The starting design was a helical minibinder of 86 residues, modelled against the UPF0235 protein JCM17844_12950 from Alphaproteobacteria. All structures and binding outcomes described here were computed rather than measured.

Target sequence: MTASSPCFTAIEIFDRRPDGVRFSVKLTPKAASNMLDRVELDSDGAARLRVCVTVAPEKGKANKALIALLAKEFGLPKSTIHIQSGDTARLKTLHIDGDPDHLIDQLSRAMTRMSLGI

Starting design: SLLEEAKELKKQMERSPIFKHWLKNPKRFRKVMFRLQRAFVHRLKENGLYGKAKRVRRAYRKLRKKNLPNEDFANRFMEEVFKIAA

The two are predicted to dock like this:
Amino acid sequence: MTASSPCFTAIEIFDRRPDGVRFSVKLTPKAASNMLDRVELDSDGAARLRVCVTVAPEKGKANKALIALLAKEFGLPKSTIHIQSGDTARLKTLHIDGDPDHLIDQLSRAMTRMSLGI
Amino acid sequence: SLLEEAKELKKQMERSPIFKHWLKNPKRFRKVMFRLQRAFVHRLKENGLYGKAKRVRRAYRKLRKKNLPNEDFANRFMEEVFKIAA
């Protein structure tokens, strides 16, 4: 089995923390499908992940759908994924528990499998 | 192989509008290149190649001291990674 190549833009997206990684997403609720949509630049030139969920924007529903989608697509337990800030906003900061170097490698390769990041 | 992964990353950098934007932003470029060398070092260590990992760190530090234009820095660093991974 051949592992996916790393994704270059993931290098900037995922911030290393002692106990995991931290990153920003911009959430689009009430979308046509649940998906990791693309990598975009914010106004400061930082890369971030744009994510679509089908559910309405009520904070509990959209947040649950976001966590479920990230867990599925990145192959992570839901319990390791936390919303760090932006609980009621479309721009959210997430934290994933784990070894930061292993996580960055895992997340980077998952992004390549999903054709994200160019 | 690690060489193939490095070559693929170089191709991504060359095609990426995001990387082209970062080339014009010194703070972002420096952050991205530091993180890139850390990623290669991690991959080499995971494969037990600790000597090669030290060579990547040394190559990065040596190039950083030369105060090169960003695109030149990126090209020279990736050339060093290719030599080490070969």
């Amino acid at each position: 089995m051949t592992a996916s190549s790393p994704c270059f833009t993931a290098i900037e997206i995922f911030d290393r923390r002692p106990d995991g990684v931290r990153f920003s997403v911009k959430l689009t609720p009430k979308a046509a499908s649940n998906m990791l949509d693309r990598v975009e630049l914010d106004s400061d030139g930082a890369a971030r992940l744009r994510v679509c969920v089908t559910v309405a924007p009520e904070k509990g529903k959209a947040n649950k759908a976001l966590i479920a989608l990230l867990a599925k697509e990145f192959g992570l337990p839901k319990s390791t994924i936390h919303i760090q800030s932006g609980d009621t906003a479309r721009l959210k900061t997430l934290h994933i528990d784990g070894d930061p170097d292993h996580l960055i490698d895992q997340l980077s390769r998952a992004m390549t499998r999903m054709s994200l990041g160019i | 192989s690690l060489l193939e992964e490095a070559k693929e990353l170089k191709k991504q950098m060359e095609r990426s509008p995001i990387f082209k934007h970062w080339l014009k932003n010194p703070k972002r470029f420096r952050k991205v290149m530091f993180r890139l060398q850390r990623a290669f070092v991690h991959r080499l260590k995971e494969n037990g190649l600790y000597g090669k990992a030290k060579r990547v760190r040394r190559a990065y530090r040596k190039l950083r001291k030369k105060n090169l234009p960003n695109e030149d820095f990126a090209n020279r660093f990736m050339e060093e990674v290719f030599k080490i991974a070969a």

The binder's first helix lay along the target's N-terminal stretch, around Pro6 and Phe8. A short loop led into the second helix, which reached target Leu41 and Ala47. The third helix ran past target Ile11, Glu12 and Asp15 toward the target helix bearing Asp101 and Arg109. Each replacement was made in the binder, on the best design up to that point, called the template.

Variant Arg38→Lys showed a loss in predicted affinity. In the third helix, the arginine had formed a salt bridge with target Asp101 and rested against target Arg16 despite their like charges. Lysine lost the bridge and only grazed Arg16, while binder Lys31 lost its own salt bridges. Positive charge alone seemed insufficient without arginine's reach and flat guanidinium group.

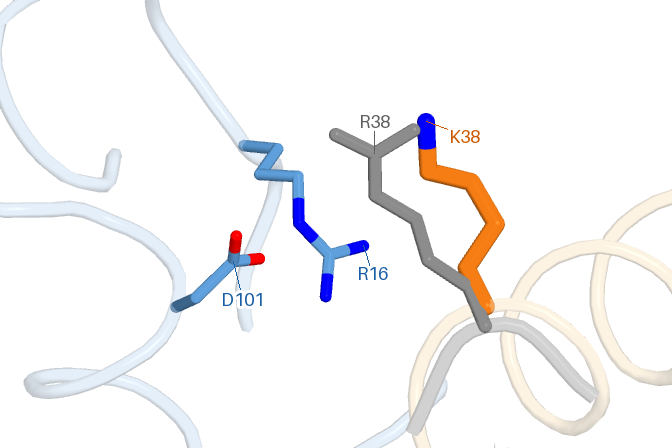
Arg38→Lys, with the old side chain in gray, the new one in orange, and target Arg16 and Asp101 in blue. Only one of the repeated predictions is pictured each time, with dashes for its possible hydrogen bonds; the discussion ignores those that don't recur across predictions.

With Arg35→Ile, predicted binding worsened greatly. This third-helix arginine had hydrogen-bonded to the backbone of target Ile11, Glu12 and Phe14 and formed a salt bridge with target Asp15. An isoleucine side chain can do neither, which probably accounted for the drop, although the design could not be placed reliably on the target.

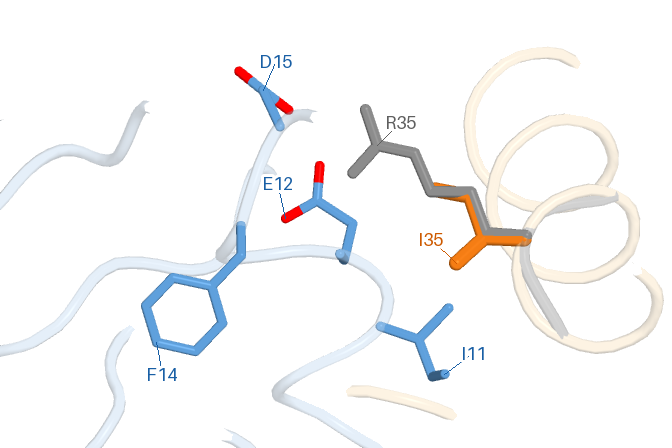
Arg35→Ile laid onto the template's pose, beside target Ile11, Glu12, Phe14 and Asp15.

For Ser16→Ala, the direction of predicted binding was steeply downward. The serine sat in the loop between the first two helices and only brushed target Ile118, and the alanine design had no dependable bound arrangement. So faint a contact did not explain the loss, though the hydroxyl may have helped shape the loop.

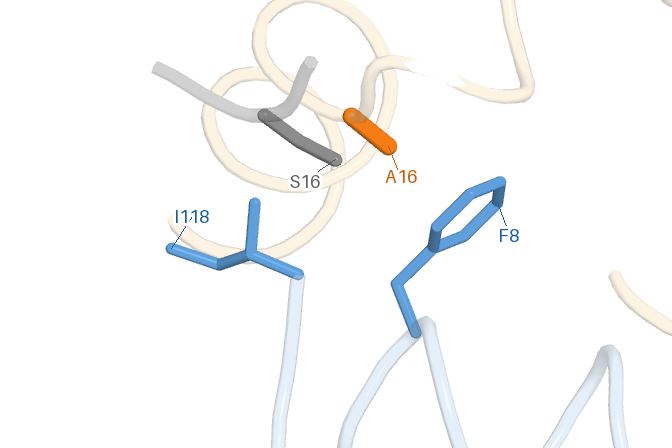
Ser16→Ala, with target Phe8 and Ile118.

Variant His42→Tyr brought a gain in predicted affinity. From the third helix, histidine had touched only target Asp101, whereas tyrosine lay across Asp101, His102 and Asp105. Binder Arg28 also gained a hydrogen bond to the backbone of target Gly45. The larger ring appeared to cover more of the target helix, and this design became the template.

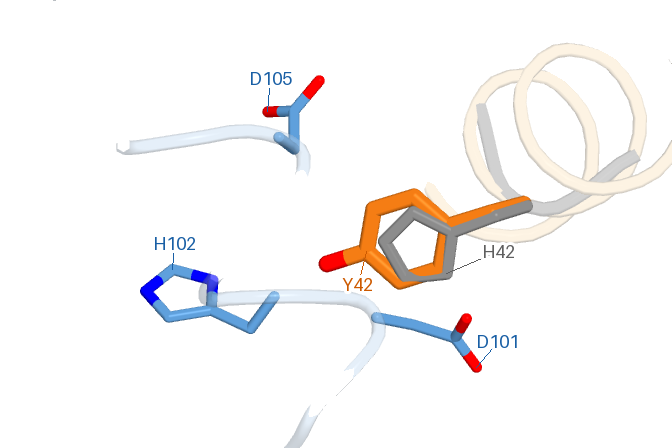
His42→Tyr, with target Asp101, His102 and Asp105.

After Tyr42→Asn, modelled binding worsened sharply. Asparagine made a hydrogen bond to target Asp101 but gave up the ring's contacts with His102 and Asp105. The new polar bond was apparently a poor trade for broad surface contact, and the template kept its tyrosine.

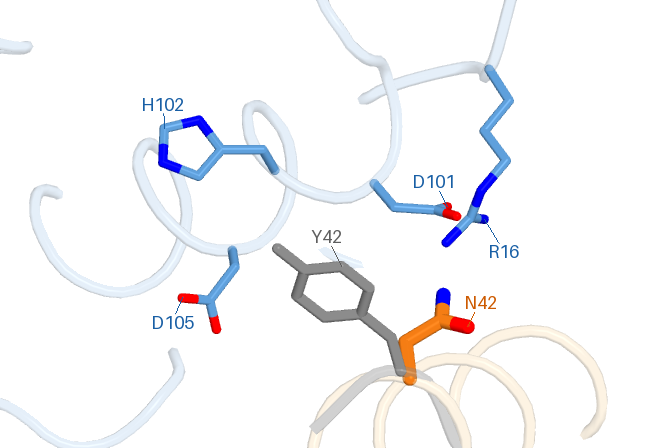
Tyr42→Asn, with target Arg16, Asp101, His102 and Asp105.

Ser16→Thr moved predicted binding downward. Threonine retained a hydroxyl and settled against target Phe8, where serine had merely skimmed Ile118. However, binder Trp22 lost contact with target Thr9 and Ala47, and binder Arg28 lost its bond to target Gly45. The branched side chain may have nudged the loop and the helices following it.

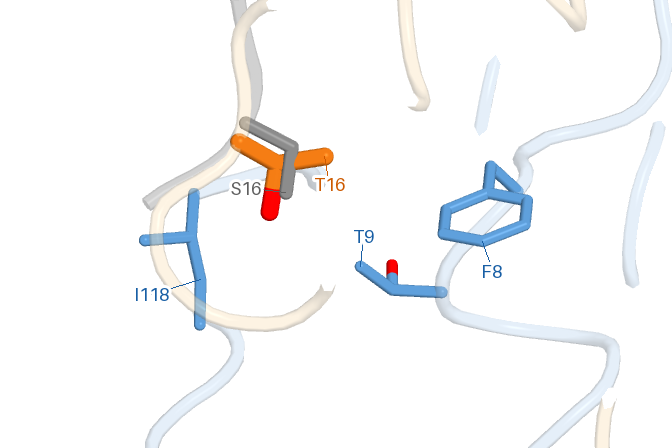
Ser16→Thr, with target Phe8, Thr9 and Ile118.

Variant Ser16→Asp showed a large loss in computed affinity. Like serine, aspartate hardly met target Ile118. Farther away, binder Glu5, Leu9 and Gln12 lost interactions with target Pro6, although binder Arg43 gained a salt bridge with target Asp105. A charge in the loop may have unsettled the seating of the first helix.

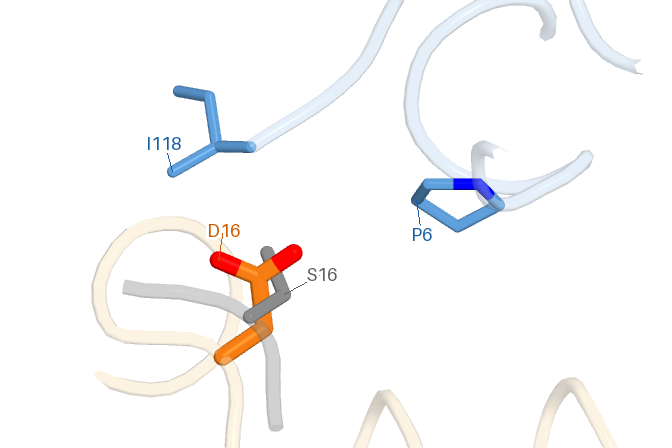
Ser16→Asp, with target Pro6 and Ile118.

With Ala39→Tyr, predicted binding improved greatly. Alanine, in the third helix, had made no lasting contact with the target. Tyrosine reached target Pro6, Ile11 and Asp105 and hydrogen-bonded to Asp105 and Arg109. It seemed to fill unused space between the target's N-terminal region and its later helix, with the ring meeting nonpolar side chains and the hydroxyl suiting the charged ones. Among other shifts, binder Leu9 picked up target Cys7 and binder Ser16 picked up target Phe8. This design, carrying Tyr39 and Tyr42, became the template.

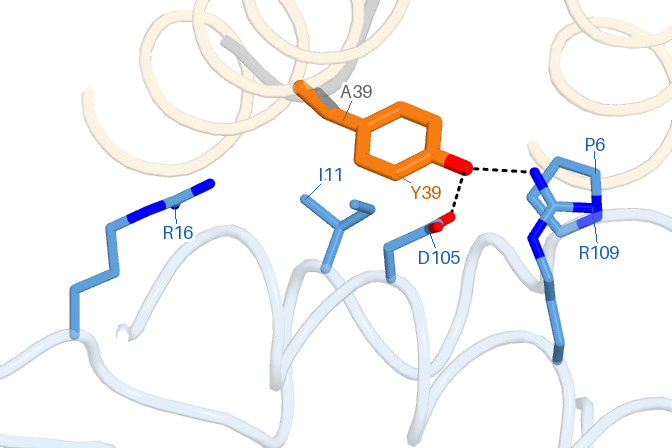
Ala39→Tyr, with target Pro6, Ile11, Asp105 and Arg109.

For Tyr39→Asn, predicted binding went far downward. Asparagine still touched target Ile11 but lost Pro6 and the hydrogen bonds to Asp105 and Arg109. Although an amide can form such bonds, this one was probably too short to span the gap, and it offered no ring to fill it.

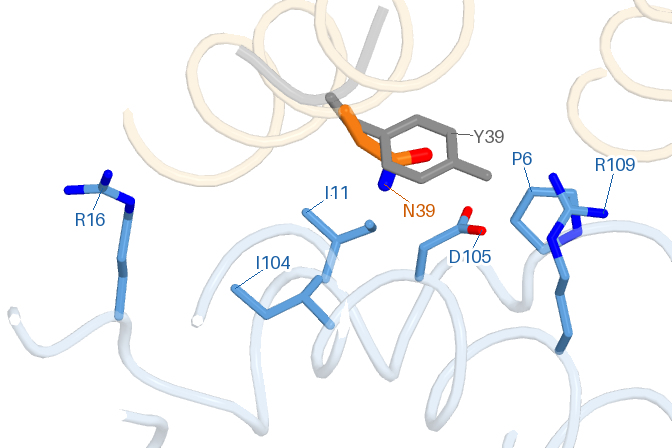
Tyr39→Asn, with target Pro6, Ile11, Asp105 and Arg109.

Variant Arg35→Phe gave a large loss in predicted affinity. The ring leaned on target Asp15 and Arg16, but the salt bridge to Asp15 and the hydrogen bonds to the backbone of target Ile11 and Glu12 were gone. Together with the isoleucine design, this suggested that hydrophobic bulk could not stand in for a charged hydrogen-bond donor here.

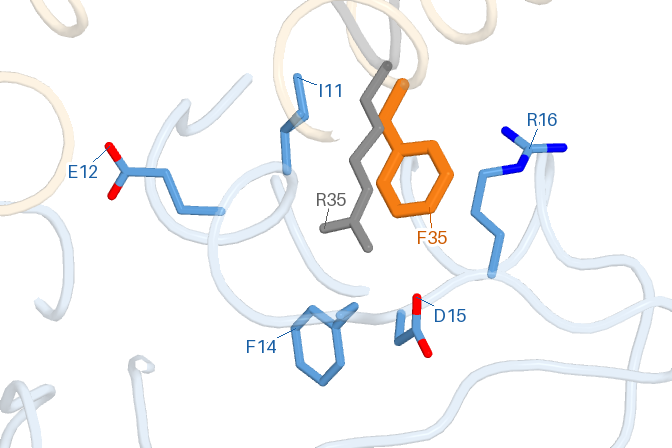
Arg35→Phe, with target Ile11, Glu12, Asp15 and Arg16.

Following Met13→Leu, modelled binding worsened. Both side chains touched target Phe8 from the first helix, but with leucine, binder Leu9, Ser16 and Pro17 lost their respective contacts with target Cys7, Phe8 and Ile118. Flexible, unbranched methionine may have fitted beside the ring with less disturbance to its neighbours.

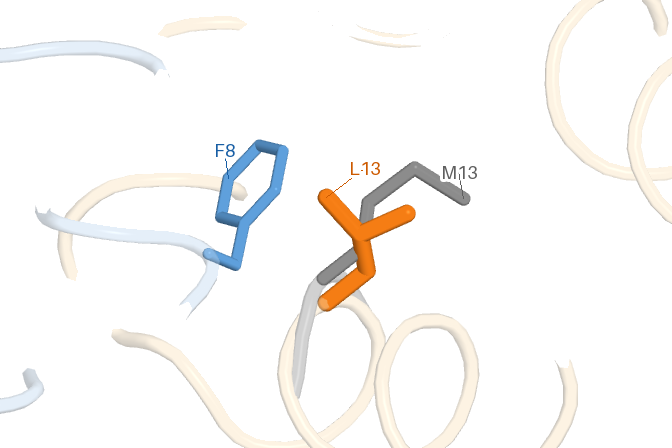
Met13→Leu, with target Phe8.

Gln12→Trp sent predicted binding sharply downward. In the first helix, glutamine had lain against target Phe8 and hydrogen-bonded to the backbone of Pro6 and Phe8. The tryptophan design yielded no trustworthy placement, so its contacts were unknown. Its bulky ring probably could not reproduce the amide's bonds so close to the target backbone.

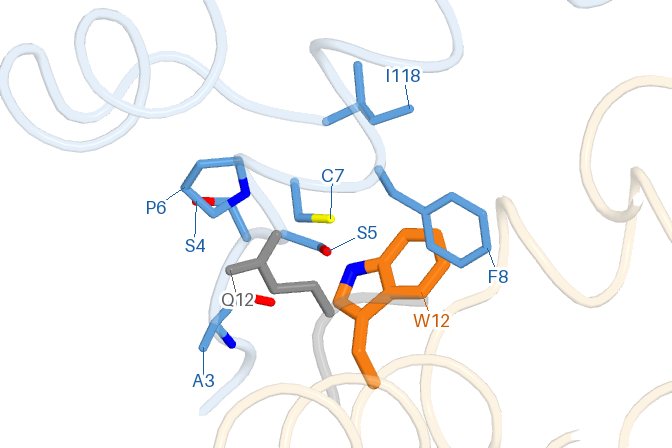
Gln12→Trp, with target Ser5, Pro6, Cys7, Phe8 and Ile118.

Variant Ile18→Tyr showed a loss in computed affinity. From the second helix, isoleucine had contacted target Thr9, Glu12, Leu41 and Ile118. Tyrosine kept Leu41 and Ile118 but traded the others for target Glu40 and a hydrogen bond to the backbone of target Val39. Binder Ser16 and Phe19 also came away from target Phe8, which may have cost more than the new strand contacts returned.

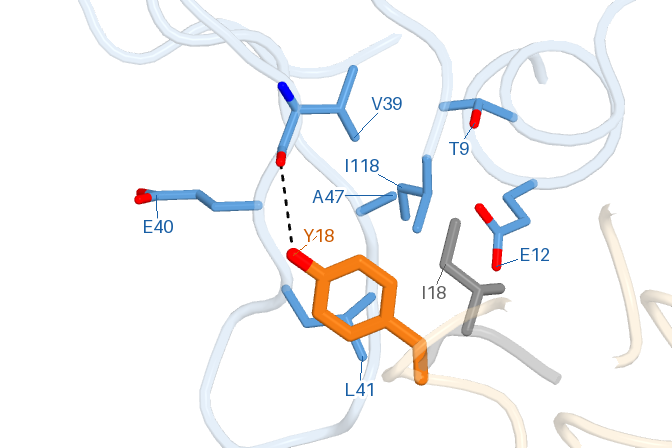
Ile18→Tyr, with target Thr9, Glu12, Val39, Glu40, Leu41 and Ile118.

With Val32→Ile, predicted binding improved. In the template, this third-helix valine touched only target Phe8, while isoleucine reached Phe8, Ile11 and Glu12. Binder Trp22 also regained target Ala47, though binder Ile18 lost target Ile118. The extra carbon seemed to tighten the fit while preserving the position's branched, hydrophobic character. Ile32 joined both tyrosines in the template.

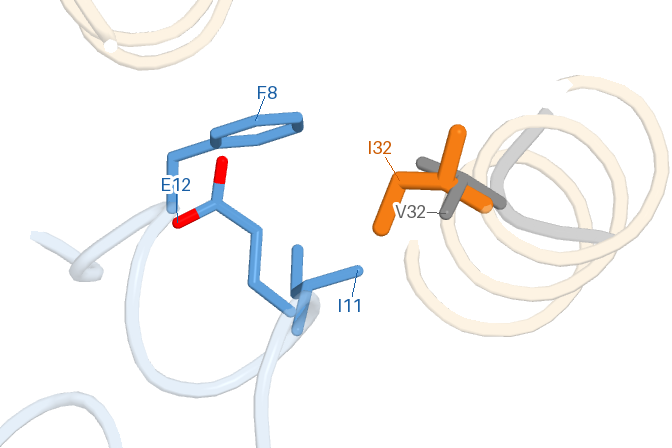
Val32→Ile, with target Phe8, Ile11 and Glu12.

For Tyr42→Gln, the predicted direction of binding was steeply downward. Glutamine kept contact with target Asp101 but not His102 or Asp105, and hydrogen bonds from binder Phe19 to target Glu12 and from binder Arg28 to target Gly45 disappeared. As with asparagine, an amide appeared unable to replace the ring's broad face.

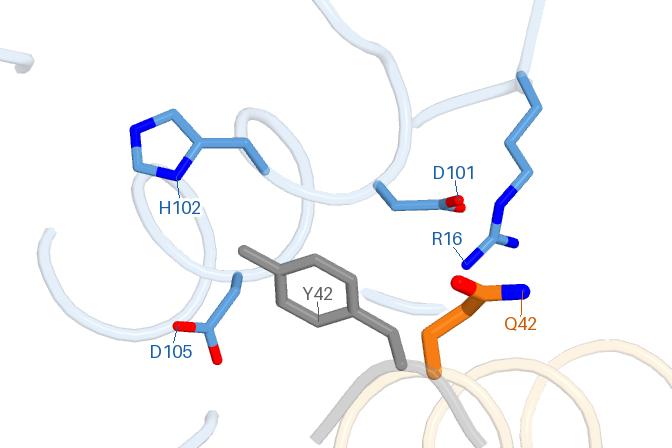
Tyr42→Gln, with target Arg16, Asp101, His102 and Asp105.

Variant Glu8→Asp showed essentially no change in predicted affinity. In the template, this first-helix glutamate rested on target Met1, while the shorter aspartate only grazed target Ser5 and Pro6. Contact with the very end of the target chain probably contributed little. The template retained glutamate.

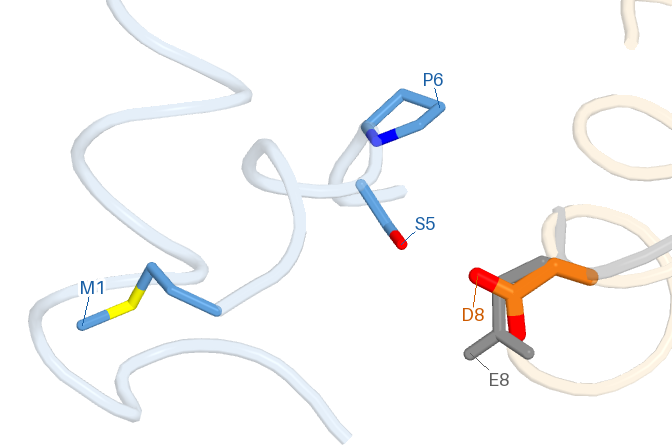
Glu8→Asp, with target Met1, Ser5 and Pro6.

After Ser16→Met, modelled binding worsened greatly. In this template, serine touched target Phe8 and hydrogen-bonded to target Glu12. Methionine contacted Phe8 and Ile118 but lost that bond, and the backbone of binder Phe19 lost its own bond to Glu12. The long nonpolar side chain probably disrupted the polar arrangement around that glutamate, and serine stayed.

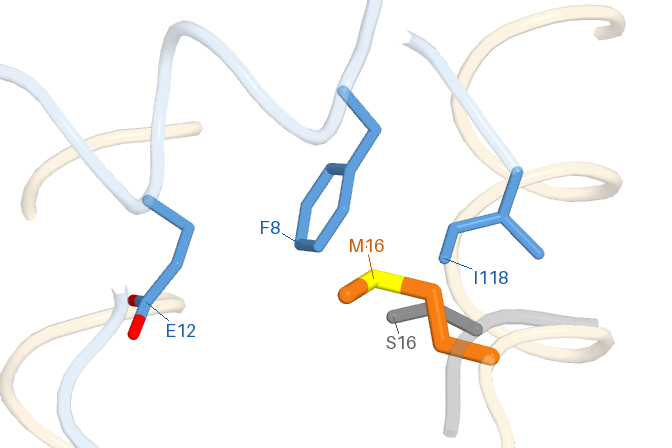
Ser16→Met, with target Phe8, Glu12 and Ile118.

The best design overall carried Val32→Ile, Ala39→Tyr and His42→Tyr. It was predicted to bind far better than the starting design, and its interface was modelled with confidence.

Final design: SLLEEAKELKKQMERSPIFKHWLKNPKRFRKIMFRLQRYFVYRLKENGLYGKAKRVRRAYRKLRKKNLPNEDFANRFMEEVFKIAA

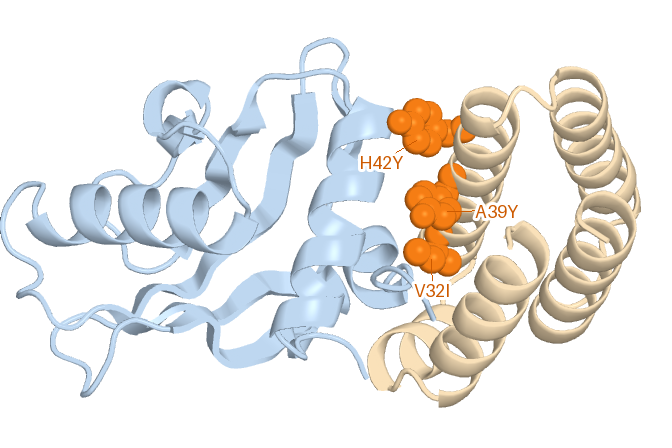
The whole final complex, with the target in pale blue, the binder in pale orange, and the side chains that differ from the start as orange spheres.

Taken together, the predictions favored a binder that surrounded target Phe8 with hydrophobic side chains, supplied here by Leu9, Met13, Phe19, Ile32 and Leu36. Shape mattered, as methionine was preferred to leucine at binder position 13 and isoleucine to valine at 32. Nearby, at 18, isoleucine was preferred to tyrosine. Against the target helix carrying Asp101 to Arg109, the predictions favored tyrosines, at binder position 39 for its reach and hydrogen bonds and at 42 for its broad contact.

The favored polar residues on the binder were Gln12 against the target backbone, Arg35 against the backbone and target Asp15, and Arg38 against target Asp101. In the binder's loop, small, polar Ser16 did better than alanine, threonine, aspartate or methionine, even where its direct contact was faint, whereas position 8 accepted either acidic residue. The predictions argued against putting hydrophobic bulk in place of the hydrogen-bonding side chains at 12, 16 and 35, using lysine at 38, or exchanging the rings at 39 and 42 for smaller amides.